Antibody Fv design against YedF

The target is YedF, a sulfurtransferase-like protein of selenium metabolism; the sequence used may be a single domain of it. The site is a mostly helical surface that mixes charged and polar side chains with hydrophobic ones, bordered by loops.

Target sequence: MIRNVVLLTNTIIGSNDDPELGEKLILSFIYSLCNSPDDDLPSHIILYSKAAKLVTINDQLCTHFLELQHRKVSILVCGTCLDYYDIKKLLFGKVSNMLEIVSILNNSTKVIKP

Starting Fv: VH: QVQLVQSGAEVKKPGSSVKVSCKASGGSFRNDTISWVRQAPGQGLEWMGWIIPIQGIANYAQKFQGRVIITADESSNTAYMELNSLKSEDTAVYYCAKMVLIIDDDDDDPPAPALEIWGQGTMVTVSS VL: DIVLTQTPLSLPVSLGDQASISCRSSQSLLDSRHLVYYHWYLQKPGQSPKLLIYKASNRASGVPDRFSGSGSGTDFTLKISRVEAEDLGVYFCSQMQLPRRATFGAGTKLELK

Numbering is sequential along each chain, not by an antibody scheme. Binder residues are always marked heavy or light, and unmarked residues belong to the target. All structures and effects here are computed predictions of the interface, not measurements. Each mutant is made from the working design, initially the starting Fv, and compared with it.

The first mutant is heavy R30Y, in CDR-H1, where the arginine forms a salt bridge with E23. Predicted binding is about the same, and the change is not kept. The tyrosine hydrogen-bonds to K24 instead, which may offset the lost charge pair.

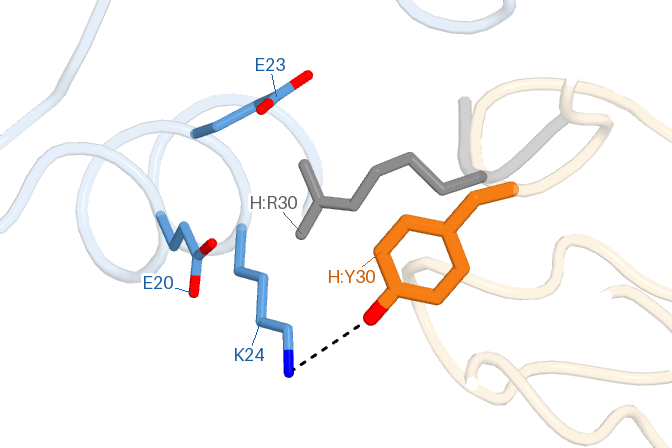
Heavy R30Y beside E20, E23 and K24, with the old side chain gray, the new one orange and target residues blue. Only one of the repeated predictions is pictured each time, with dashes for its possible hydrogen bonds; only those that persist from model to model count as bonds in the text.

Heavy L101F changes a CDR-H3 leucine that packs against N58, D59, C62 and T63, its backbone hydrogen-bonded to N58. Predicted binding is weaker, so the leucine stays. The phenylalanine keeps its N58 and D59 contacts but trades C62 and T63 for Q60, suggesting that the flat ring cannot settle where leucine does.

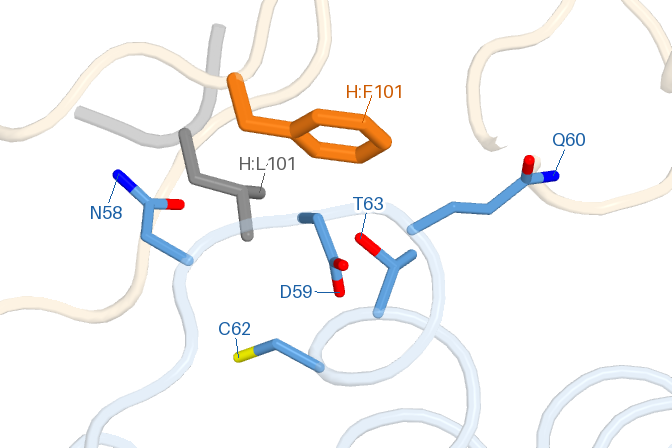
Heavy L101F with N58, D59, Q60, C62 and T63.

Heavy R30E comes paired with light R100Y, in CDR-L3. The heavy arginine pairs with E23, and the light one hydrogen-bonds to N35. The mutant has weaker predicted binding and is dropped. The tyrosine packs and hydrogen-bonds with Q60, T63 and H64, while the glutamate finds no steady partner. Repulsion from E23 could outweigh the new bonds, though neither change is tested alone.

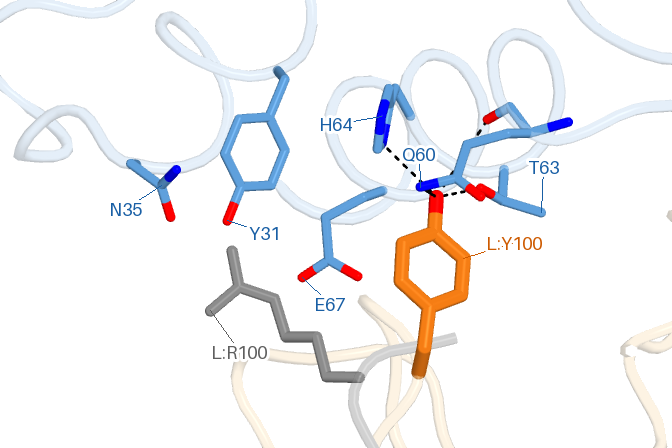
Light R100Y with Y31, N35, Q60, T63, H64 and E67.

Heavy T33N replaces a CDR-H1 threonine that hydrogen-bonds to Q60. Predicted binding hardly moves, and the threonine is retained. The asparagine rests against Q60 without the bond, which therefore seems to add little.

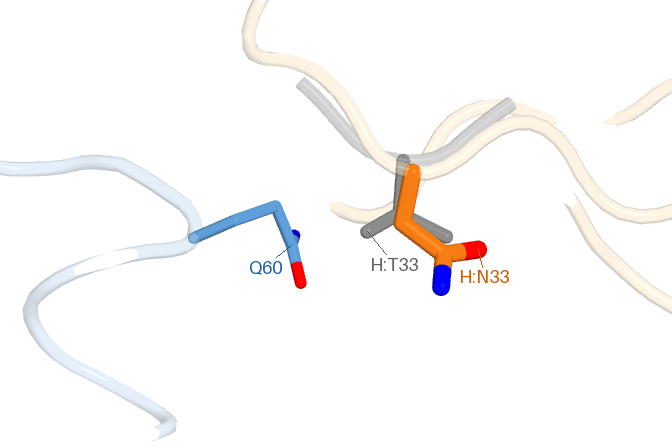
Heavy T33N next to Q60.

Heavy L101T and heavy I103T alter CDR-H3 together. The leucine lies over N58, D59, C62 and T63, and the isoleucine against K89 and L91. With both changes predicted binding is weaker, and neither is kept. Heavy T101 holds the backbone bond to N58 but packs only on C62, and heavy T103 just grazes its neighbours. The smaller, more polar side chains probably bury too little surface.

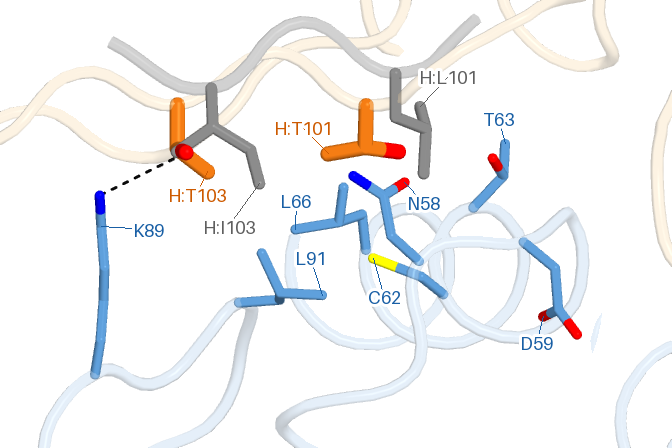
Heavy L101T and heavy I103T with N58, D59, C62, T63, L66, K89 and L91.

Heavy I54L, in CDR-H2, is combined with light R100L. The isoleucine packs against E23, K24 and L27, and the arginine hydrogen-bonds to N35. Predicted binding is stronger, and this mutant becomes the working design. Heavy L54 touches E23 and K24, while light L100 only brushes Q60. Nearby, heavy I52 picks up L27 and heavy T33 and heavy M99 pack on Q60, although heavy N31 loses its hydrogen bonds. The gain may come from this repacking, and cannot be assigned to either change.

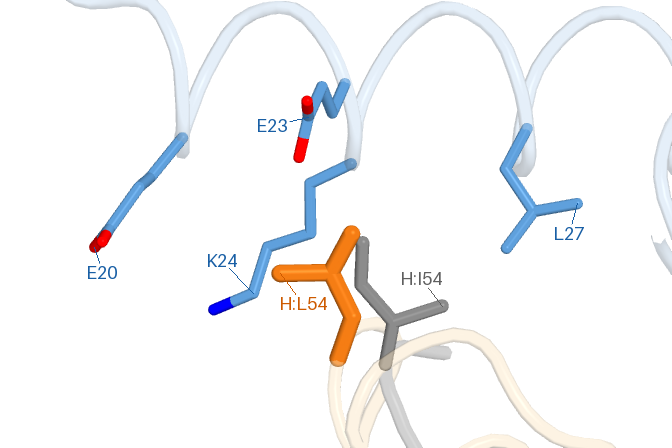
Heavy I54L with E20, E23, K24 and L27.

Light P99K replaces a CDR-L3 proline that sits against Y31. The result is weaker predicted binding, so the proline remains. The lysine lies along E67 without forming a salt bridge. Losing the contact between the proline and tyrosine rings, along with proline's stiffening of the loop, is the likely cost.

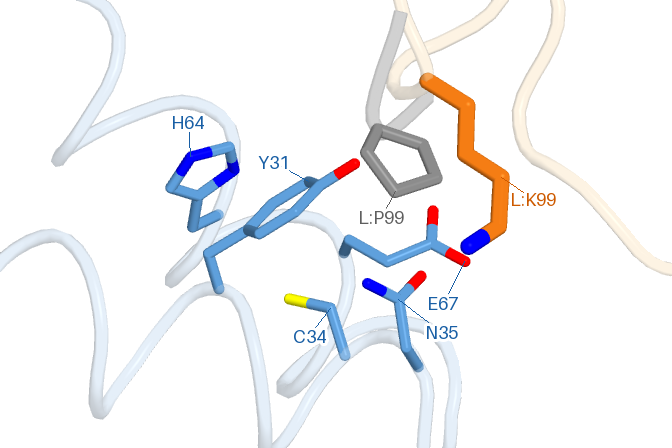
Light P99K with Y31, C34, N35, H64 and E67.

Heavy R30S and heavy L54I change the arginine paired with E23 and the leucine packed on E23 and K24. Predicted binding is weaker, and the working design stands. The serine makes no lasting contact, whereas the isoleucine touches the same residues as the leucine. An unreplaced salt bridge is a plausible cause, but heavy I52 also leaves L27, and the two changes are not separated.

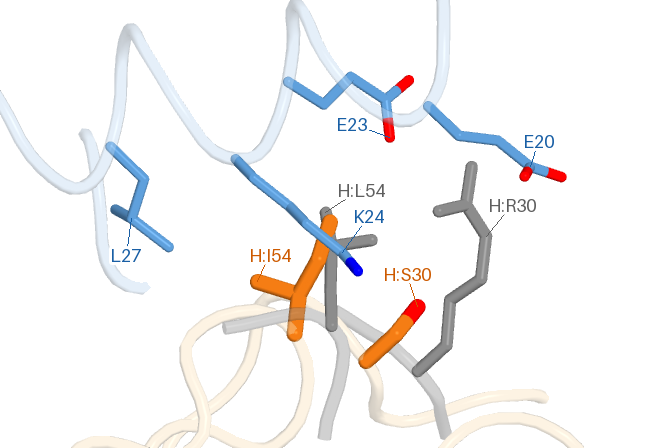
Heavy L54I and heavy R30S with E20, E23, K24 and L27.

Heavy L101K is paired with light S32A, in CDR-L1. The leucine now packs on N58 and C62, and the serine has a backbone hydrogen bond to H70. Predicted binding is far weaker, and both changes are discarded. The model cannot place the Fv with confidence, so there are no new contacts to read. Putting a charge where leucine packs may be costly, but the alanine could also contribute.

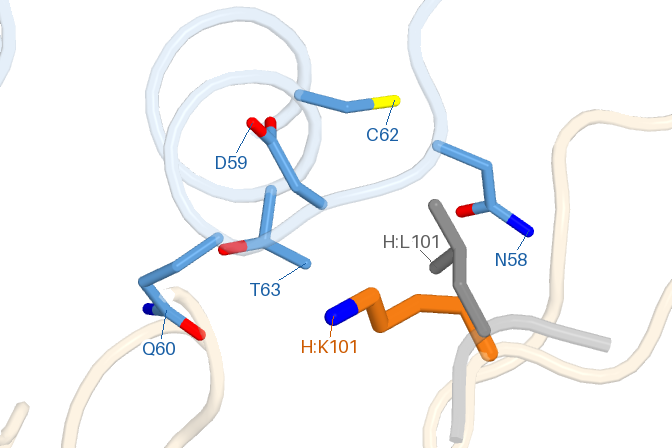
Heavy L101K with N58, D59, Q60, C62 and T63.

Light L35P changes a CDR-L1 leucine that packs against L66 and H70 and has a backbone hydrogen bond to E67. This gives weaker predicted binding and is set aside. The proline touches E67 and H70 but loses L66 and the bond, probably because it is shorter and has no backbone NH.

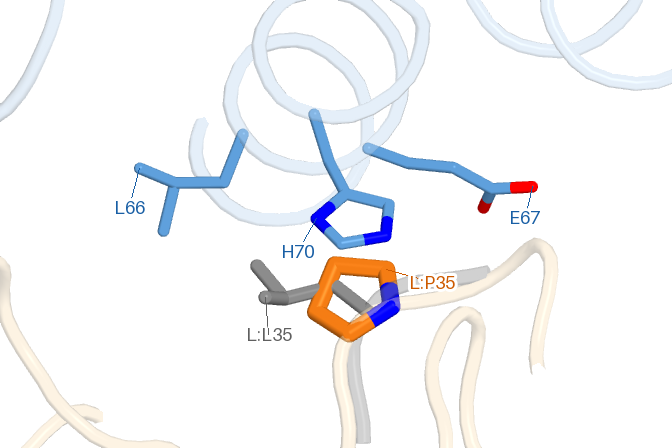
Light L35P with L66, E67 and H70.

Heavy N31H replaces a CDR-H1 asparagine that by now only skims E23 and D59. Predicted binding becomes stronger, and the histidine joins the working design. It hydrogen-bonds to E23, so the larger side chain probably bridges a gap that asparagine leaves open.

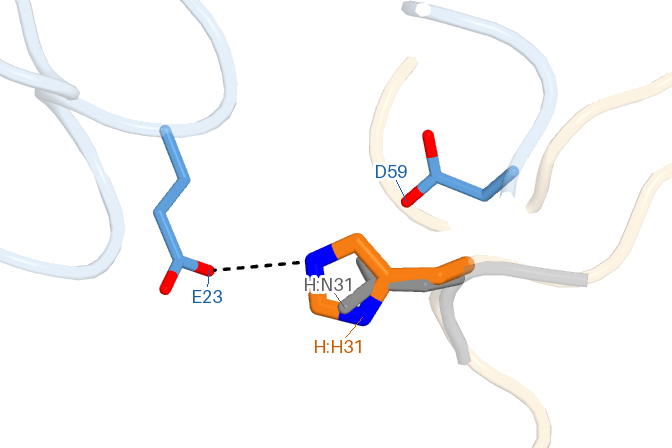
Heavy N31H with E23 and D59.

Light R33K, in CDR-L1, changes an arginine that forms a salt bridge with D38. Predicted binding is essentially unchanged, and the arginine stays. The lysine loses the bridge and sits near the like-charged R71, so this charge pair appears to be worth little.

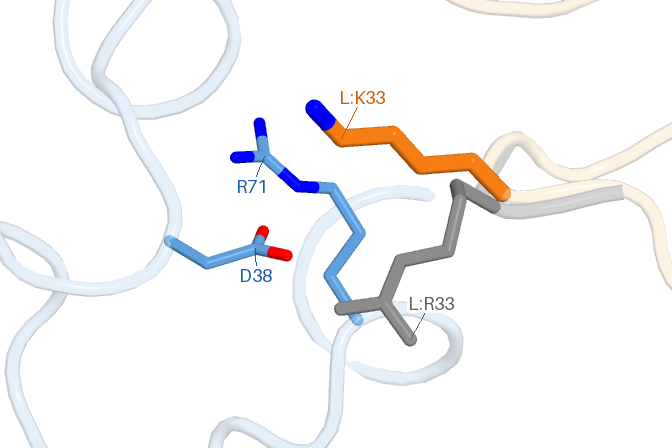
Light R33K with D38 and R71.

Heavy Q55L, in CDR-H2, comes with light L98H, in CDR-L3. The glutamine packs on L27, and the leucine on T63 and E67. Together they make predicted binding stronger, and both are carried forward. Heavy L55 spreads across K24, L27 and S28, while light H98 packs on C34 and E67 and hydrogen-bonds to H64. Heavy H31 gives up its bond to E23, but it and heavy D32 gain backbone bonds to Q60. Wider hydrophobic cover and the new polar contacts could each contribute.

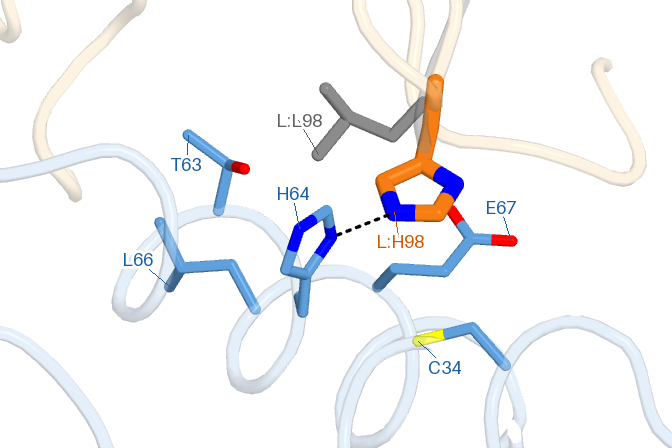
Light L98H with C34, T63, H64, L66 and E67.

Heavy H31I and light L35I make up the next mutant. The histidine packs on E23 and D59, with a backbone bond to Q60. The leucine packs on L66, E67 and H70, with a backbone bond to E67. Predicted binding is far weaker, and the pair is rejected. Heavy I31 keeps its packing, but both it and heavy D32 lose their bonds to Q60, and light I35 stops packing on E67. Side chains that branch next to the backbone may distort these loops, though the contacts only partly explain so large a drop.

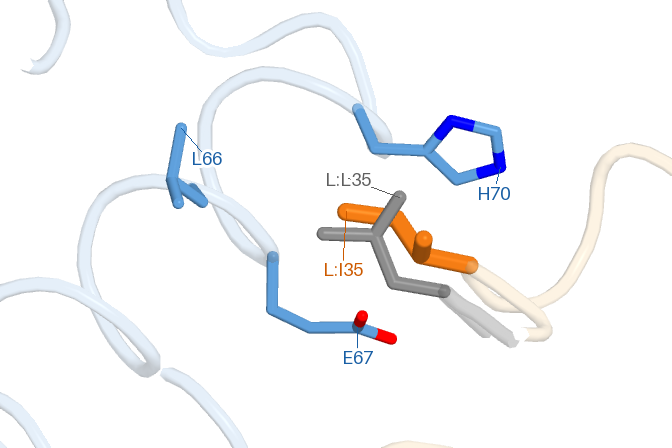
Light L35I with L66, E67 and H70.

Heavy I52E and heavy P111A change a CDR-H2 isoleucine resting on Q60 and a CDR-H3 proline packed against L66 and L91. Predicted binding comes out weaker, so neither is adopted. The glutamate packs on L27 and Q60 and hydrogen-bonds to Q60, while the alanine scarcely reaches either leucine. Lost hydrophobic packing, a partly buried charge, or both may outweigh the new bond.

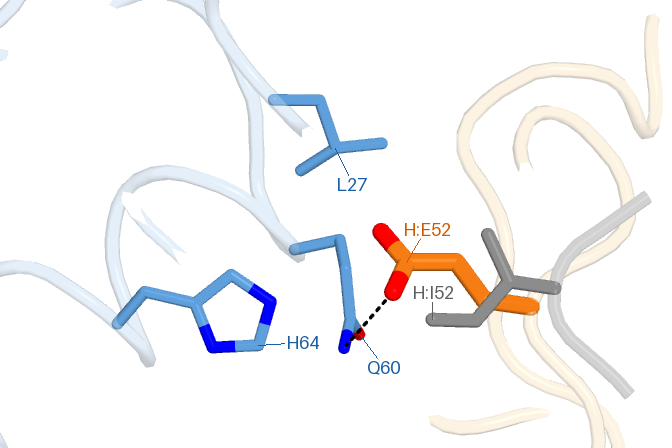
Heavy I52E with L27, Q60 and H64.

The best design overall carries heavy N31H, heavy I54L, heavy Q55L, light L98H and light R100L. Its predicted binding is far stronger than that of the starting Fv, and its interface is modelled with confidence.

Final Fv: VH: QVQLVQSGAEVKKPGSSVKVSCKASGGSFRHDTISWVRQAPGQGLEWMGWIIPLLGIANYAQKFQGRVIITADESSNTAYMELNSLKSEDTAVYYCAKMVLIIDDDDDDPPAPALEIWGQGTMVTVSS VL: DIVLTQTPLSLPVSLGDQASISCRSSQSLLDSRHLVYYHWYLQKPGQSPKLLIYKASNRASGVPDRFSGSGSGTDFTLKISRVEAEDLGVYFCSQMQHPLRATFGAGTKLELK

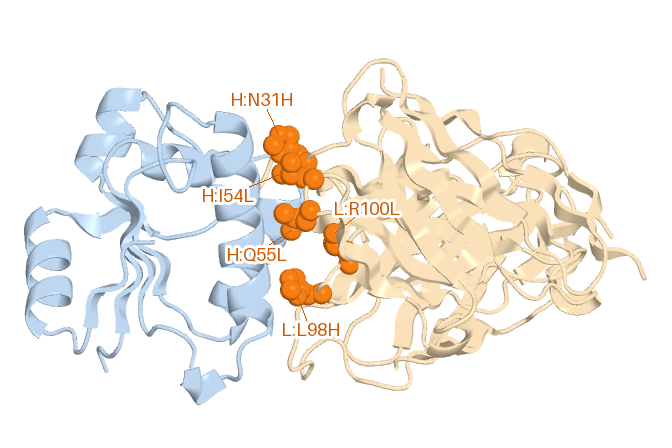
The final complex, with the target pale blue, the binder pale orange and side chains that differ from the start as orange spheres.

Against YedF, the predictions favor well-fitted nonpolar side chains, supported by polar contacts. Single changes give the clearest evidence: leucine at heavy 101 against N58 and C62, leucine at light 35 against L66 and H70, proline at light 99 against Y31, and histidine at heavy 31 beside E23 and D59. Paired changes also point to leucines at heavy 54 and heavy 55 over K24 and L27, histidine at light 98 near H64, leucine at light 100, and nonpolar packing at heavy 52, heavy 103 and heavy 111. Heavy 30 seems to need a long side chain that can bond to E23 or K24, while heavy 33 and light 33 tolerate similar residues.

The predictions disfavor phenylalanine at heavy 101, proline at light 35 and lysine at light 99. With less certainty, they also argue against glutamate or serine at heavy 30, charged or smaller residues at the nonpolar contacts, and the combination of isoleucines at heavy 31 and light 35. Extra hydrogen bonds do not by themselves ensure stronger predicted binding.